# Minibinder mutations against a glutathione S-transferase

The target is a glutathione S-transferase from Gammaproteobacteria.

Target sequence: MNNQPIRAEDLPRLTRLQELCKTLNAIEHLAKAKHDKVVYAGRIWRYADLVYLAYEYYVLAIPYGLKIDNFSQWLAAEQAILKQFNLPWPVATFNAATDNA

Starting binder sequence: SEIEREVEEVKAEADAIVEDDSLSEEEKGRRIKDTLVEFAEAAPPGDPEESEERGLRAFDLFRIAFRALERRRQQ

All structures and binding changes here are computed predictions, and none has been confirmed by measurement.

## The target's tyrosine-rich helix and nearby loops

Binder E70, on helix 3, hydrogen-bonds to target Y58 and the backbone of I68, and lies against K67 and I68. What does E70W do?

Result: Predicted binding is weaker than for the starting design. The candidate cannot be placed reliably, perhaps because tryptophan cannot accept hydrogen bonds as glutamate does.

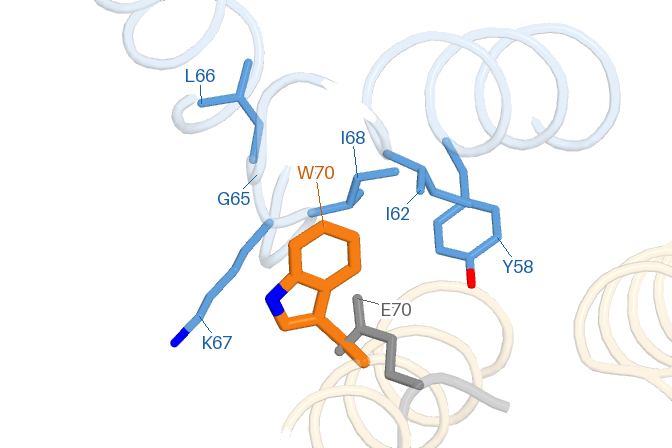
E70W near target Y58, K67 and I68, with the old side chain gray, the new one orange and target residues blue. Here and below, any dashes link polar atoms that lie close in one sampled model; the text counts only contacts that most of the models share.

Binder F62, also on helix 3, rests against target A54 and Y55. How does F62W fare?

Result: Predicted affinity falls, and the binding position is uncertain. The larger ring may not fit against the target helix.

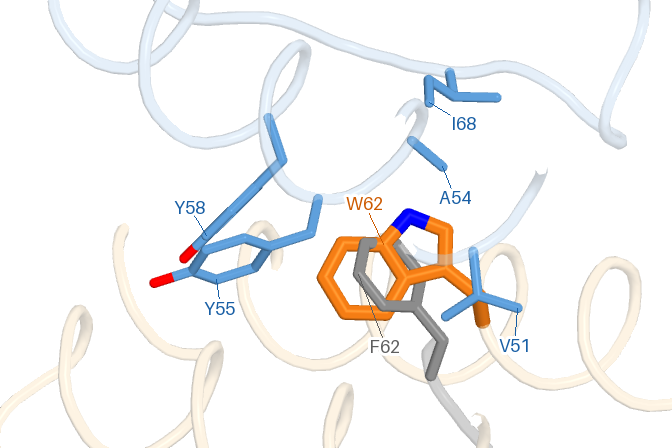
F62W near target V51, A54 and Y55.

On binder helix 2, G29 grazes target Y55, while K33 contacts target Y52 and Y55. What follows from G29V/K33A?

Result: Computed binding goes down. No dependable complex emerges, and this candidate cannot separate the added bulk from the lost lysine.

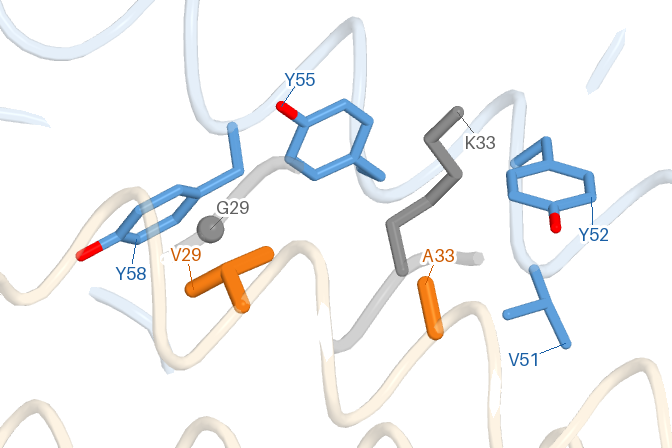
G29V/K33A near target Y52, Y55 and Y58.

Binder E41, on helix 2, touches target A48, and F59, on helix 3, meets target A54 and W74. What happens with E41N/F59Q?

Result: The modelled interaction gets weaker, with no trustworthy placement. Losing a nonpolar ring is a plausible cause, though either mutation could be responsible.

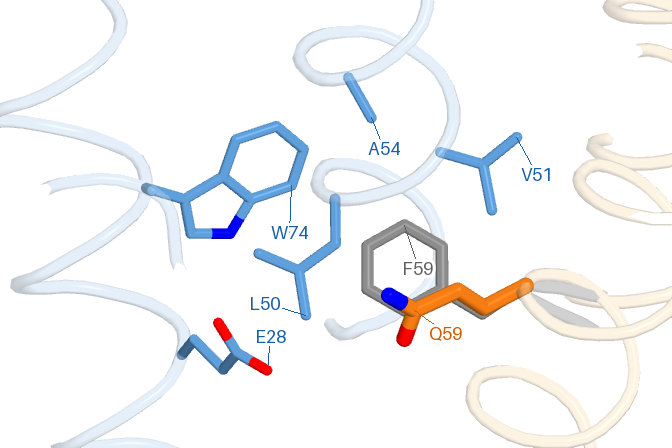
F59Q overlaid on the earlier pose, near target L50, A54 and W74.

Binder K33 lies against two target tyrosines, Y52 and Y55. What does K33Y do?

Result: This candidate is a poorer predicted binder, and its contacts are unresolved. A rigid ring may suit this spot less well than a flexible, charged lysine.

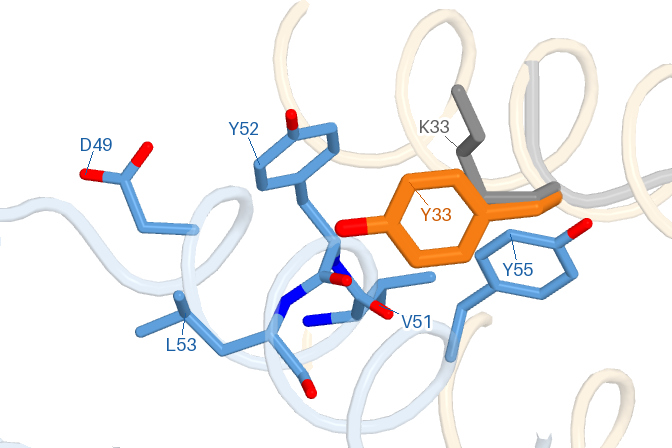
K33Y overlaid on the earlier pose, near target Y52 and Y55.

Binder E41 contacts target A48, while S51, early in helix 3, hydrogen-bonds to target loop residue D36. How does E41D/S51I compare?

Result: Predicted binding is weaker, and the binder's orientation is unclear. Aspartate has less reach and isoleucine lacks serine's hydroxyl, so either might contribute.

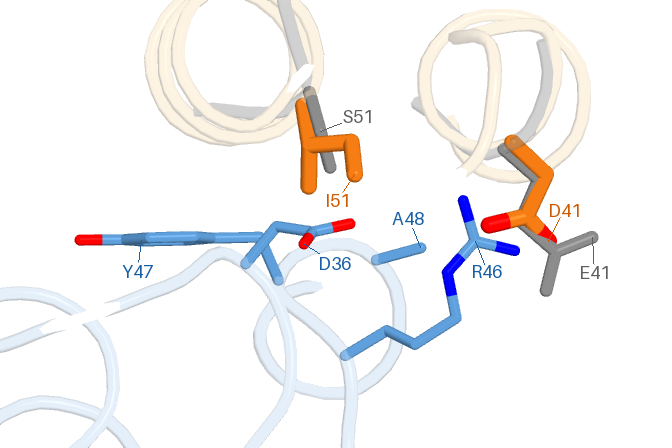
E41D/S51I overlaid on the earlier pose, near target D36, R46 and A48.

Binder G55, on helix 3, only brushes target Y47. What is the effect of G55I?

Result: Predicted affinity falls. There is no reliable structure to inspect, but a branched side chain could crowd target Y47 where glycine leaves room.

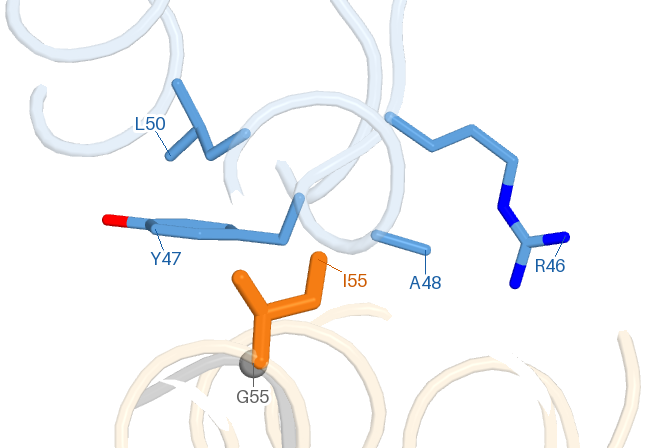
G55I overlaid on the earlier pose, near target Y47, A48 and L50.

Binder K33 meets target Y52 and Y55, and A58, on helix 3, lightly touches target V51. What about K33F/A58N?

Result: Computed binding goes down, with no well-defined complex, and the starting design remains the current lead. Losing lysine or putting a polar amide beside the target valine could each be costly.

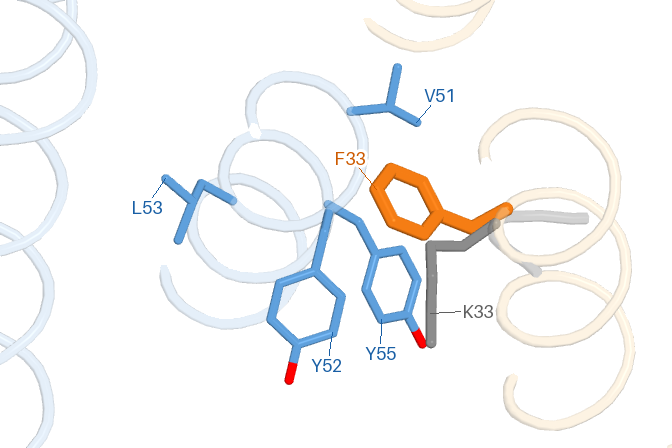
K33F overlaid on the earlier pose, near target V51, Y52 and Y55.

## The target's K34–D36 loop

Binder E52, on helix 3, lies against target Y47. What does E52W do?

Result: Predicted binding is far stronger, and this candidate becomes the current lead. W52 keeps the contact with target Y47 and also reaches A31, K34, H35 and D36, so its broad ring probably helps by covering more surface. Elsewhere, binder R63 gains target F71, while binder K33, F59 and R67 lose target Y52, W74 and I68, respectively.

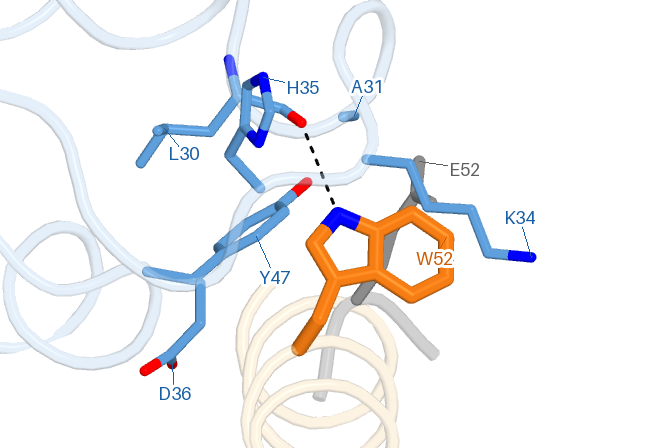
E52W near target A31, K34, H35, D36 and Y47.

## Binder helix 2 and the interface edges

Binder L69, late in helix 3, has only marginal contact with target Y58. How does L69P fare?

Result: The modelled interaction gets weaker. P69 holds no consistent contact, and the binder shifts. Its E25 and R30 gain contacts, but L56 loses target Y47, and F66 loses target Y55 and Y58. Proline probably distorts the helix.

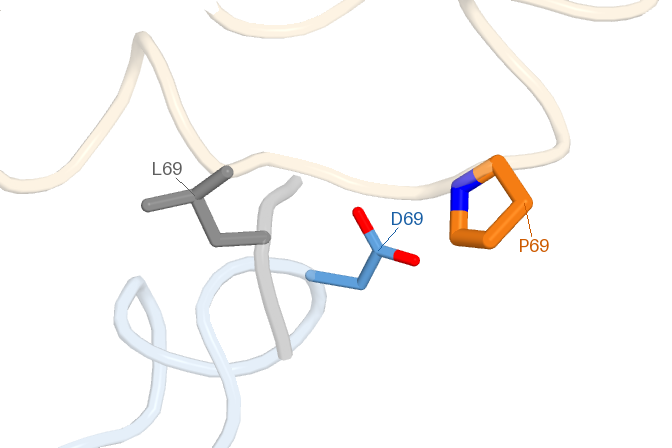
L69P near target D69, with the old binder overlaid on the new pose.

In the current lead, binder K33 rests on target Y55. What does K33A do alone?

Result: Predicted affinity falls. Yet A33 touches target Y52 and Y55, binder D34 gains a hydrogen bond to target Y52, and binder R67 forms a salt bridge with target D69. These contacts do not explain the decline.

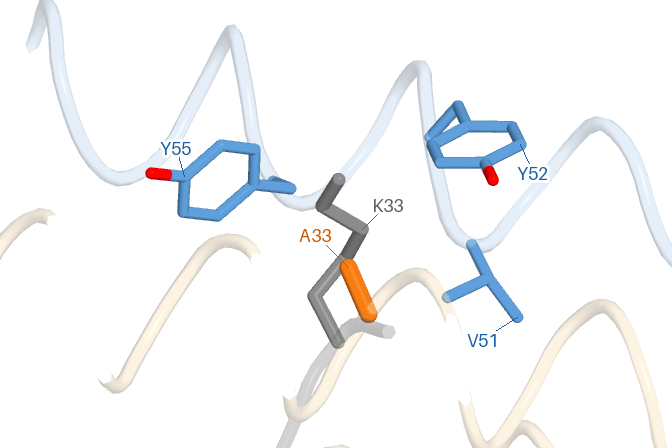
K33A near target V51, Y52 and Y55.

Binder R30, on helix 2, skims target Y55, and binder S51 now only grazes target D36. What follows from R30V/S51R?

Result: The candidate is a far poorer predicted binder and cannot be positioned with confidence. Arginine may crowd the target loop, but the effect of R30V cannot be separated out.

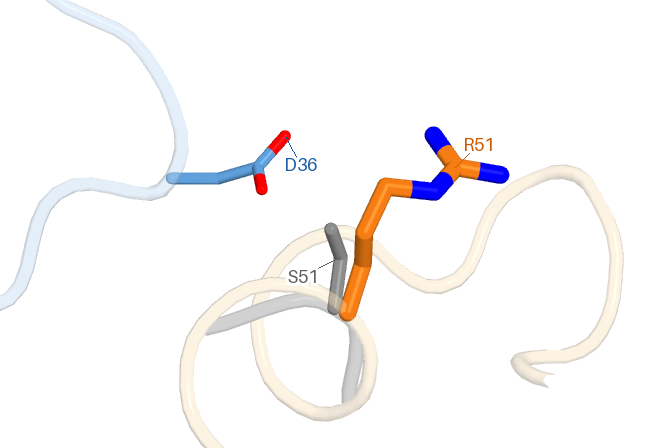
S51R overlaid on the earlier pose, near target D36.

Binder E25, at the start of helix 2, lies against target Y58 and hydrogen-bonds to it. How does E25V compare?

Result: Computed binding goes down. V25 scarcely reaches target Y58, and binder E70 loses its contact with target K67 and its hydrogen bond to the I68 backbone. The lost polar contacts likely help secure this edge.

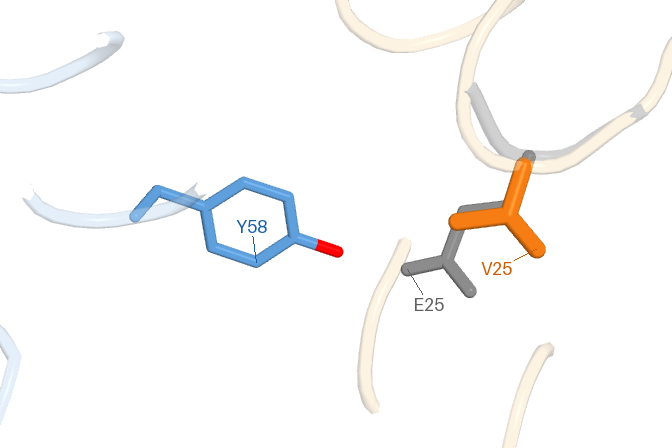
E25V near target Y58.

Binder V37, on helix 2, sits against target V51 and Y52. What is the effect of V37L?

Result: Predicted affinity rises, and V37L joins E52W in the current lead. L37 touches the same two target residues, so its longer nonpolar side chain may simply fill the space more snugly.

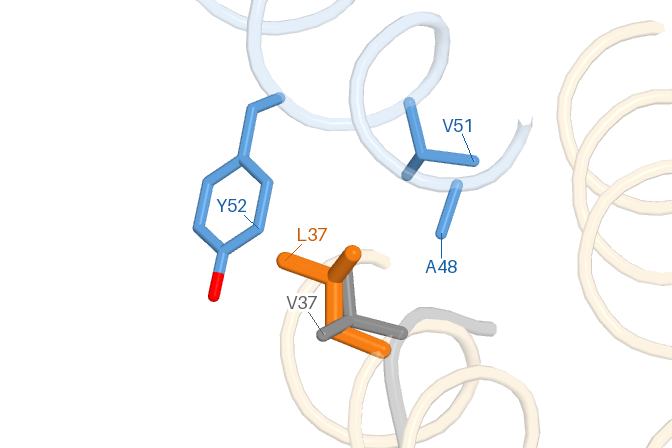
V37L near target A48, V51 and Y52.

## Along binder helix 3

Binder F66 contacts target Y55 and Y58. What does F66M do?

Result: Predicted binding is far weaker. M66 touches target Y58, I68 and F71 but not Y55, while binder F59 regains target W74. Losing aromatic packing may be costly in this particular sequence.

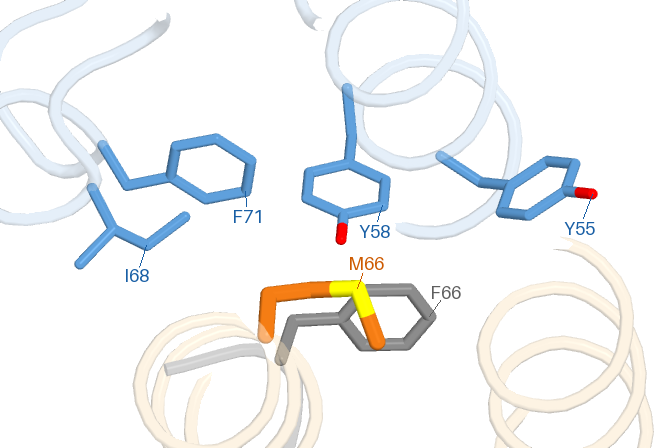
F66M near target Y55, Y58, I68 and F71.

Binder W52 now hydrogen-bonds to the backbone of target K34 and contacts H35 and Y47, while binder F66 meets target Y55 and Y58. How does W52R/F66M fare?

Result: The modelled interaction gets stronger, and both mutations enter the current lead. R52 lies along target K34 and Y47, and M66 contacts target Y58 and I68. Only W52R separates this candidate from the previous one, so arginine is favored over tryptophan when M66 is present. Its flexibility might let the helix settle better, though the contacts do not establish this.

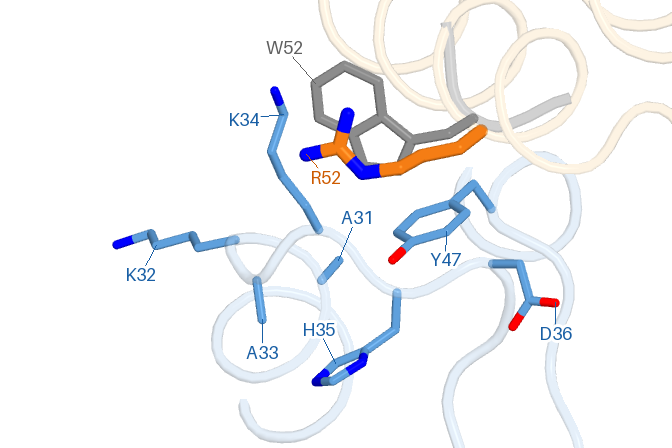
W52R near target K34, H35, D36 and Y47.

Binder R63 rests against target F71. What happens with R63M?

Result: Computed binding goes down sharply. The binder shifts, with M63 meeting target A54 and I68 and binder L37 gaining target A48. Arginine against the aromatic ring may help set the binder's orientation.

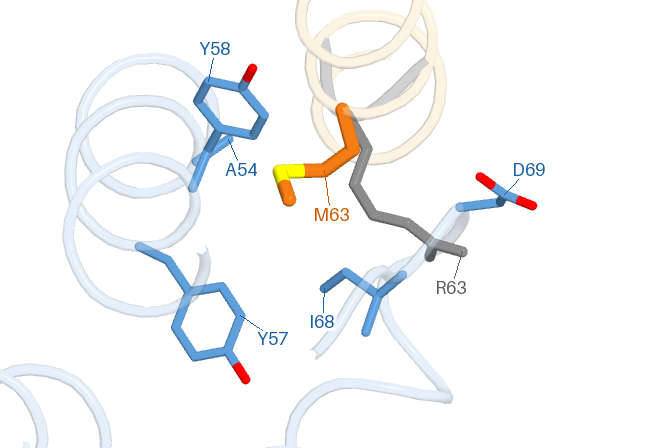
R63M near target A54 and I68, with the old binder overlaid on the new pose.

Binder M66 contacts target Y58 and I68, while binder E70 touches target K67 and hydrogen-bonds to the I68 backbone. What does M66F/E70Q do?

Result: Predicted affinity falls. F66 contacts target Y55 and Y58, and Q70 keeps glutamate's contacts. Losing the negative charge beside target K67, or methionine's contact with I68, could be responsible.

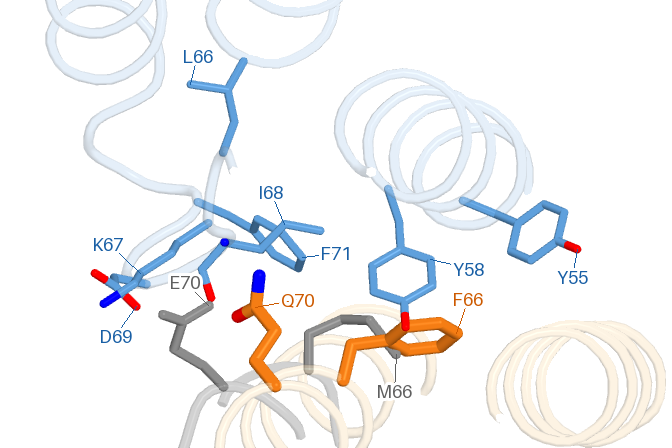
M66F/E70Q near target Y55, Y58, K67 and I68.

## The whole interface

The best design overall carries V37L/E52R/F66M and is a far better predicted binder than the start, with a confidently modelled interface.

Final sequence: SEIEREVEEVKAEADAIVEDDSLSEEEKGRRIKDTLLEFAEAAPPGDPEESRERGLRAFDLFRIAMRALERRRQQ

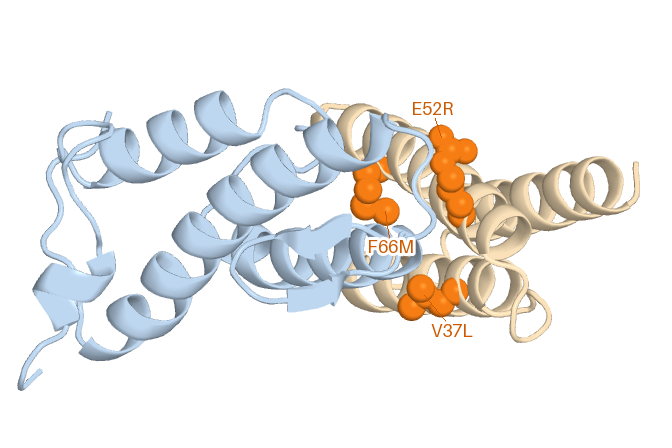
The final complex, with the target pale blue, the binder pale orange and the V37L/E52R/F66M side chains as orange spheres.

The predictions favor a nonpolar core against the target's tyrosine-rich helix: binder L37 on target V51 and Y52, and binder F59 and F62 around target A54. Binder position 52 does best with a large side chain spanning target K34 and Y47. The preferred combination is R52 with M66, whereas W52 does much better with F66, so these positions are best judged together.

Around that core, the predictions favor long, charged binder side chains: K33 on target Y55, R63 on target F71, and E70 beside target K67 and the I68 backbone. They also favor keeping binder E25. They argue against proline at binder position 69, extra bulk at 55 or 62, and alanine or a ring at 33. Less certainly, because these mutations come in pairs, they disfavor large residues at 51 and polar ones at 58 or 59.